User: How does a nanobody grip a surface where greasy side chains sit among charges and exposed backbone?

Reply: It has to cover the nonpolar parts while giving buried polar groups partners to make up for lost water. Here that surface belongs to a winged helix-turn-helix domain-containing protein from Bacteroidales. The structures and binding effects, however believable, are all computed rather than measured.

User: These are the sequences, numbered sequentially along each chain rather than by an antibody scheme.

Target: MIKNEIGLSAGDLYSLLSQKGSLSLRKIGELTRNKESVIYLTIGWLLRENKISVIEQNGEWVFELKESLSNIYY

Starting nanobody: QVQLQESGGGLVQAGGSLKLSCTASGLTDSILEMGWFRQIARKKREFVASIRVRTGRINYLDSVKGRFIISRDDAKNTLYLQMNSLKPEDTAVYYCAALAPVYEGGNYEPPYYWGQGTQVTVSS

Computed backbone of the complex, before any changes:
């Protein structure tokens, strides 16, 4: 079932971003070795859950975890 | 777990400078971001500055921009806050904070870690 696969893949990508800090789309492909379709759906899943941000660097999308100390509400 | 220990607080005259330090220990490889908050008595903690460990991206509270400089020494797992041109309104307890998020099967609870705080007092 593709939905379960994307959910598991999202957890893996989140953990990888936690370890690396940020990753380009190309680097995600190299490190996860998933099909391009799974990578995009996984990114979409994390974006939908508001767990990652995207930044454009040198014409390339770079992803990082959205959680930040500046966003803490006390 | 991550433990944070602040140092470098004290009493200083307005216009003076102080440098705060925060040493992280424990499971420090999981730290995504470190930063400083401050708390004036009986008020909520106020964000001061932060730095992303891997990318080096820095954020400052607008009122401290140009006066405070956050930096980090990776080899020592030590965060710094250089505070210049200090004003009486900078008087507060300064807290070191760390963000070390975990992800479990779609559930997410960001663990935030706090030091015990160090007092900074700026006299007129």
């Amino acid at each position: 079932m593709i939905k379960n696969e994307i959910g598991l893949s999202a957890g893996d990508l989140y953990s990888l971003l936690s370890q690396k800090g940020s990753l380009s789309l190309r680097k995600i492909g190299e490190l996860t070795r998933n099909k391009e379709s799974v990578i995009y759906l996984t990114i979409g899943w994390l974006l939908r859950e508001n767990k990652i941000s995207v930044i454009e660097q040198n014409g390339e999308w770079v992803f990082e975890l959205k959680e930040s100390l500046s966003n803490i509400y006390y | 777990q991550v433990q944070l220990q602040e140092s470098g607080g004290g009493l200083v005259q307005a216009g003076g400078s102080l440098k705060l330090s925060c040493t992280a220990s424990g499971l420090t490889d999981s730290i995504l971001e470190m930063g400083w908050f401050r708390q004036i008595a009986r008020k909520k903690r106020e964000f001061v500055a932060s730095i992303r460990v891997r990318t080096g991206r820095i954020n400052y509270l607008d009122s401290v921009k140009g006066r405070f400089i956050i930096s980090r020494d990776d080899a020592k797992n030590t965060l710094y806050l250089q505070m210049n041109s200090l004003k009486p309104e900078d008087t507060a307890v300064y807290y070191c904070a760390a963000l070390a998020p975990v992800y479990e099967g779609g559930n997410y609870e960001p663990p935030y870690y706090w030091g015990q705080g160090t007092q900074v007092t700026v006299s007129s």

What does E to R at position 109, in the nanobody's CDR3, do?

Reply: The replacement is computed to be neutral. Neither side chain keeps a steady hold on the target, which may be why reversing the charge matters so little. The binder's W114 gains contact with target I72, but the starting design remains the best so far.

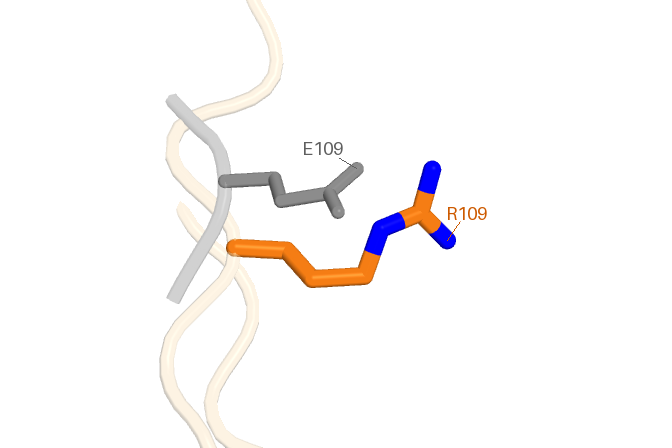
E to R at position 109, with no target residue near enough to draw; close-ups show the old side chain gray, the new one orange and target residues blue. The close-ups each come from a single predicted structure, whose polar contacts are dashed; a bond that most other predictions lack is treated as absent in the text.

User: What about E to F at position 33, in CDR1?

Reply: This mutant is expected to be a weaker binder, so E33 stays. The glutamate lies against target S68 and L69, hydrogen bonding to S68 and the L69 backbone. Phenylalanine cannot make those bonds, a likely cause, though the mutant has no reliable pose to inspect.

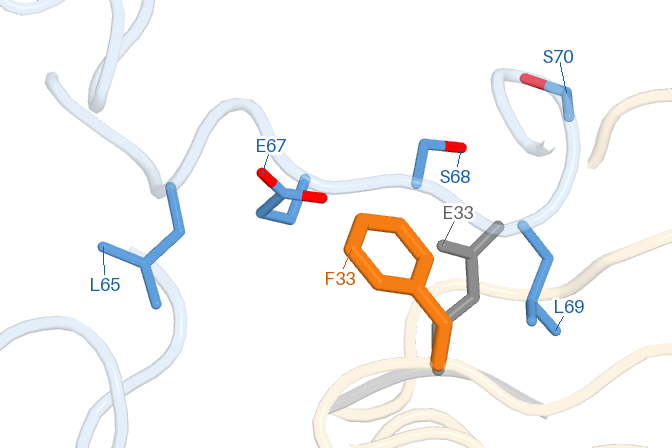
E to F at position 33, overlaid on the earlier pose beside target L65 and E67 to S70.

User: And P to A at position 111, in CDR3?

Reply: It is computed to be favorable, making this the best design so far. Neither residue steadily touches the target, so the effect is probably indirect, perhaps a loop resettling without proline's rigid ring. Binder L32, R54 and T55 gain packing on target S18, Q19 and G21, respectively. Meanwhile, binder Y103 leaves target G11 and Y14, and binder Y108 stops packing on K51.

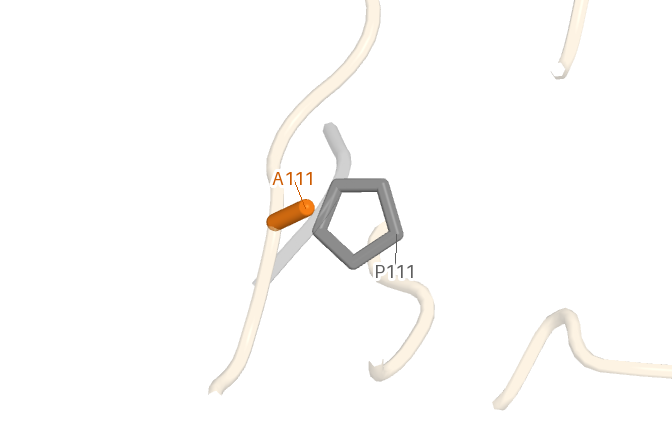
P to A at position 111, with no target residue near enough to draw.

User: With A111 in place, how does P to K at position 110 fare?

Reply: Binding is expected to stay about the same, and P110 is retained. Proline rests on target E67, and lysine does too while adding a salt bridge. Losses elsewhere may offset that: binder L32 trades target S18 and L65 for G21, and binder E33 loses its hydrogen bond to S68.

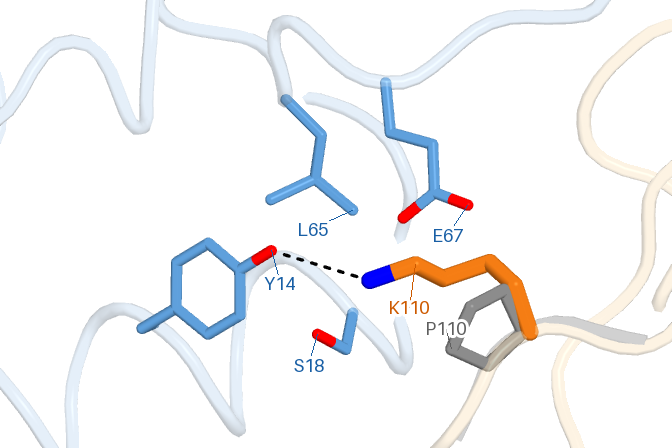
P to K at position 110 near target Y14, S18, L65 and E67, with the old binder overlaid on the new pose.

User: Suppose L to V at position 32, in CDR1, comes with P to L at position 110?

Reply: Together they are computed to be neutral, and neither is adopted. Valine keeps leucine's contacts with target S18 and L65, while the new L110 reaches Y14 as well as E67. However, binder P101 loses Y14, and binder Y108 loses G11 and its backbone hydrogen bond to K51, so the changes may cancel.

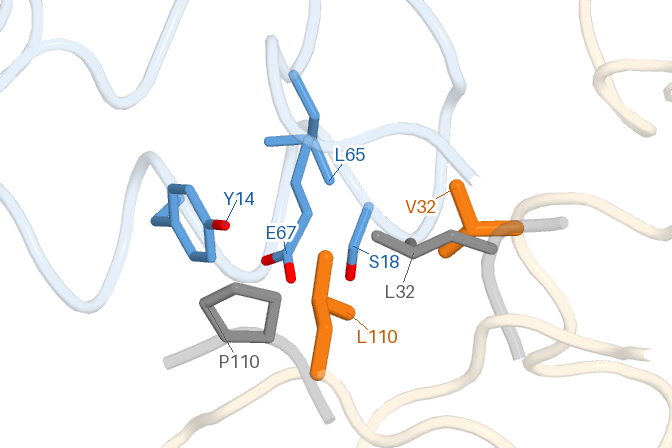
L to V at position 32 and P to L at position 110, with target Y14, S18, L65 and E67.

User: What of E to P at position 33 with T to G at position 55, in CDR2?

Reply: A much weaker binder is expected, and both are dropped. Proline cannot supply glutamate's hydrogen bonds to target S68 and L69, and glycine removes the side chain that touches target G21. Either could also alter the backbone's shape. No dependable pose emerges, and their effects cannot be separated.

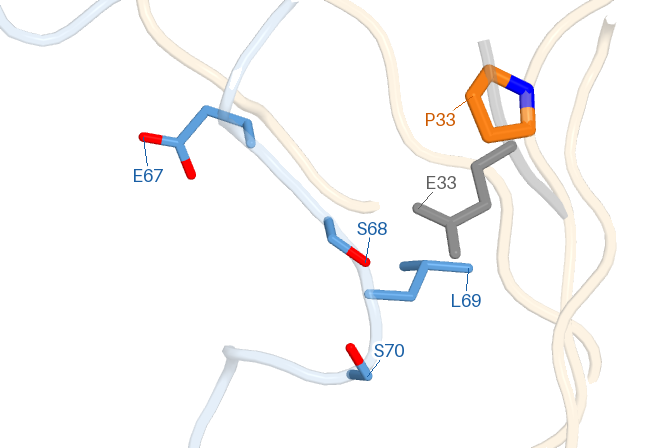
E to P at position 33, overlaid on the earlier pose beside target E67 to S70.

User: How about N to T at position 107, in CDR3?

Reply: The computed effect is neutral, so N107 stays. Asparagine only grazes target E49 and K51, whereas threonine hydrogen bonds to K51. Binder Y112 loses its hydrogen bond to target E67, however, which may even things out.

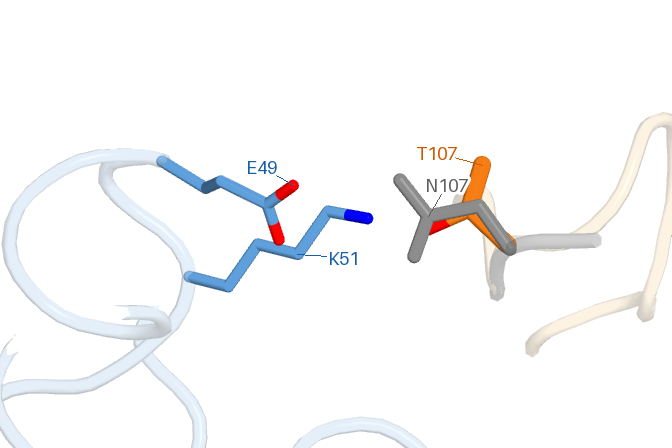
N to T at position 107, with target E49 and K51.

User: What does E to F at position 33 do now that A111 is present?

Reply: Here it is computed to be strongly unfavorable, and E33 is kept. Again no trustworthy pose is found. Phenylalanine and proline both lack an acceptor in the side chain, which suggests that the target's S68 and L69 backbone need a polar partner here.

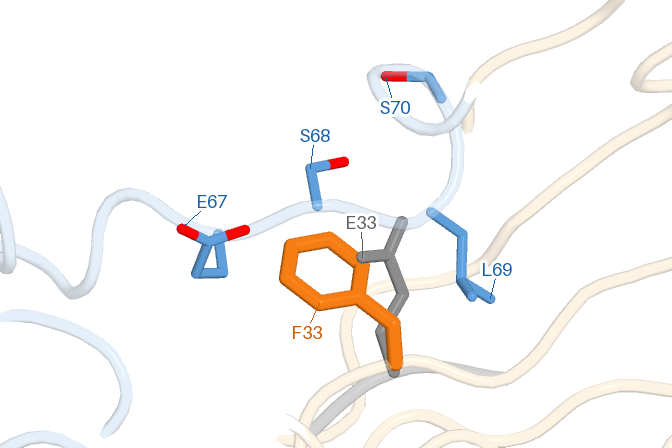
E to F at position 33 in the A111 design, overlaid on the earlier pose beside target E67 to S70.

User: And R to Y at position 52, in CDR2?

Reply: The mutant is expected to bind more weakly and is set aside. Arginine hydrogen bonds to the backbone of target L65 and E67, a job suited to its long reach and spread of donors. Tyrosine's lone hydroxyl probably cannot substitute, although the mutant's pose is too uncertain to tell.

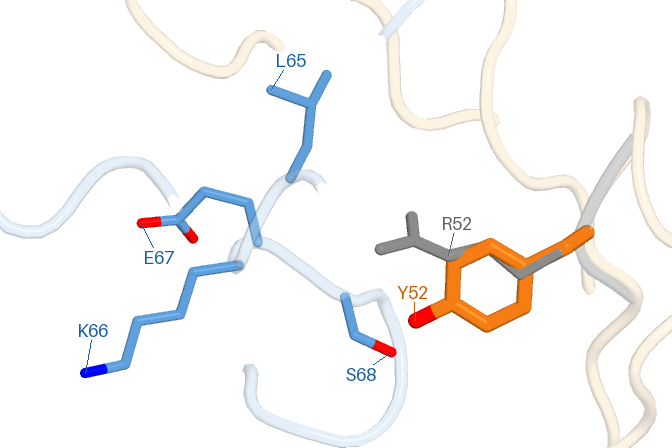
R to Y at position 52, overlaid on the earlier pose beside target L65 to S68.

User: What happens with L to V at position 32 plus R to E at position 52?

Reply: That pair is computed to be unfavorable and is not carried forward. Valine shortens the side chain facing target S18 and L65, and glutamate removes arginine's backbone hydrogen bonds. With no reliable pose, this mutant alone cannot show which matters.

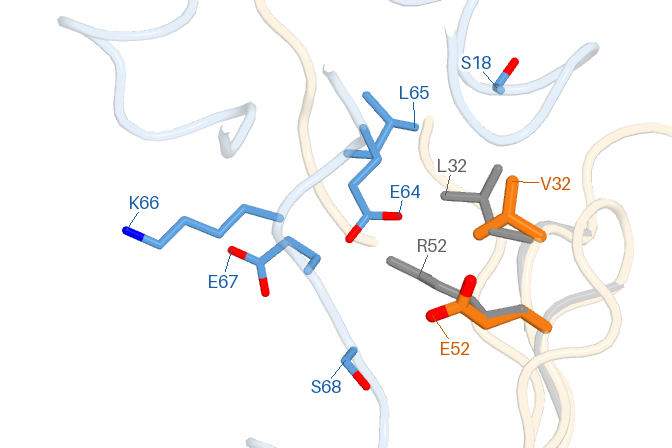
R to E at position 52 and L to V at position 32, overlaid on the earlier pose beside target S18 and E64 to S68.

User: And R to E at position 52 by itself?

Reply: It too is expected to be a weaker binder, again without a clear pose, so R52 stays. This replacement is enough to explain the pair's decline. A carboxylate cannot donate to backbone carbonyls, and it may also be repelled by target E64 and E67.

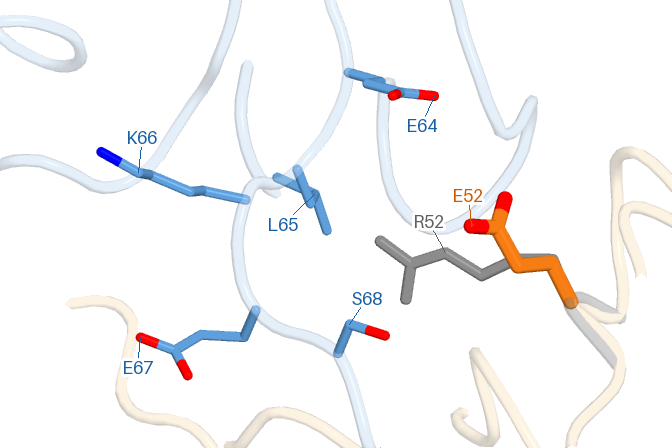
R to E at position 52, overlaid on the earlier pose beside target E64 to S68.

User: How does L to V at position 32 do with R to K at position 54, in CDR2?

Reply: This mutant is expected to be a stronger binder and becomes the best design so far. Valine keeps target S18 but gives up L65. Lysine lies along target Q19, K20 and G21 as arginine does, without the hydrogen bond to the Q19 backbone. These contacts do not explain the gain, and neither replacement can be credited alone.

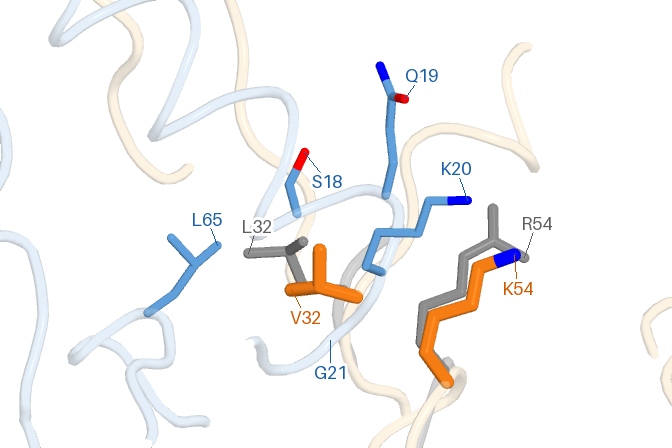
R to K at position 54 and L to V at position 32, with target S18 to G21 and L65.

User: From there, what about L to G at position 99, in CDR3?

Reply: The replacement is computed to be highly unfavorable and is discarded. Leucine sits against target E67, S68 and L69. Glycine probably leaves a hollow there and loosens the loop, though no convincing pose is available to confirm it.

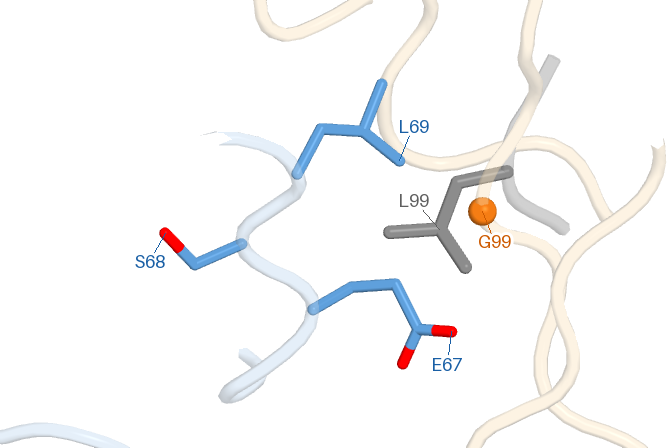
L to G at position 99, with target E67, S68 and L69.

User: And L to W at the same position?

Reply: A much stronger binder is expected, and it is now the best design so far. Tryptophan keeps target E67 and L69, gives up S68 and reaches L65. Its broad ring plausibly buries more nonpolar surface by spanning these leucines, which fits the computed order of glycine, then leucine, then tryptophan.

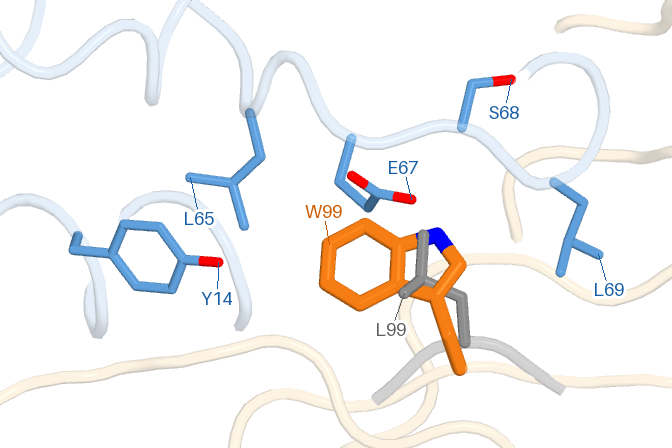
L to W at position 99, with target Y14, L65, E67, S68 and L69.

User: With W99 in place, what does K to Y at position 54 do?

Reply: It is computed to be unfavorable, so K54 remains. Tyrosine touches only target Q19, losing K20 and G21. A flexible chain such as lysine or arginine seems to follow this turn out of the helix better than a stiff ring.

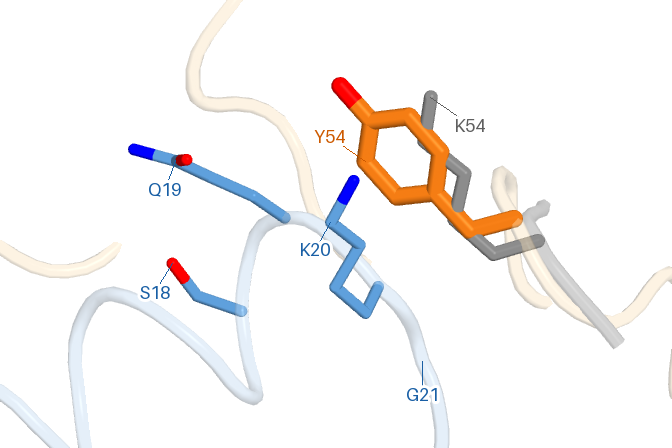
K to Y at position 54, with target S18 to G21.

User: What about Y to E at position 112, in CDR3?

Reply: Weaker binding is expected, and Y112 is kept. Tyrosine hydrogen bonds to target E67 and packs against E67, L69 and I72. Of these, glutamate keeps only I72, and it brings a negative charge close to E67. Repulsion and lost packing probably outweigh its new hydrogen bond to target Y74 and one from binder W99 to the E67 backbone.

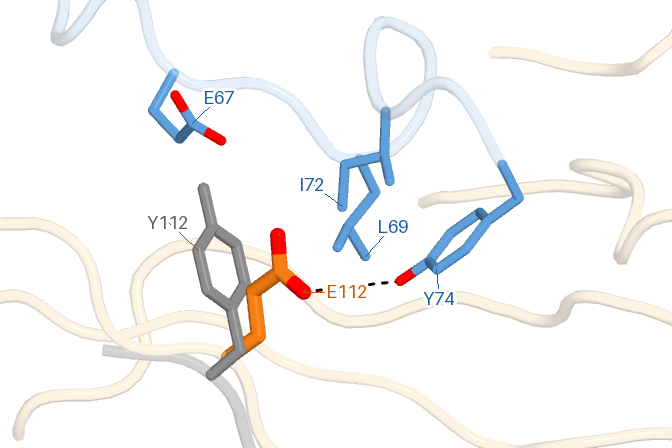
Y to E at position 112, with target E67, L69, I72 and Y74.

User: Which design is best overall?

Reply: The one carrying L to V at position 32, R to K at position 54, L to W at position 99 and P to A at position 111. It is expected to be a much stronger binder than the start, and its interface is predicted with confidence.

Its sequence is: QVQLQESGGGLVQAGGSLKLSCTASGLTDSIVEMGWFRQIARKKREFVASIRVKTGRINYLDSVKGRFIISRDDAKNTLYLQMNSLKPEDTAVYYCAAWAPVYEGGNYEPAYYWGQGTQVTVSS

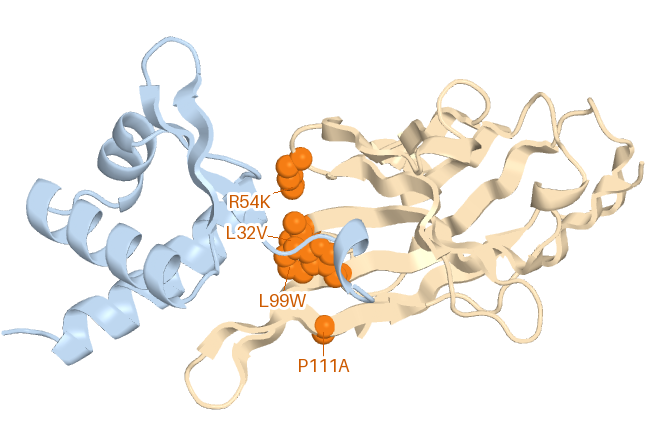
The final complex, with the target pale blue, the binder pale orange and side chains that differ from the start as orange spheres.

User: What does this target want from a binder?

Reply: The predictions favor nonpolar cover and polar partners along target L65 to L69. On the binder, that means a large aromatic at position 99, glutamate at 33 for S68 and the L69 backbone, arginine at 52 for the L65 and E67 backbone, and tyrosine at 112 for E67, L69 and I72. Binder F37, F47, S50 and A97 also surround target L69, and R57 pairs with target E64, though these are untested.

Toward the edges, the predictions favor a flexible chain at binder position 54, paired here with valine at 32, and alanine over proline at 111. Positions 107, 109 and 110 tolerate the replacements tried, although N107 and E109 engage target K51 in the final model. They argue against glycine at 99, phenylalanine at 33, tyrosine at 52 or 54, and an acid at 52 or 112, near target E67.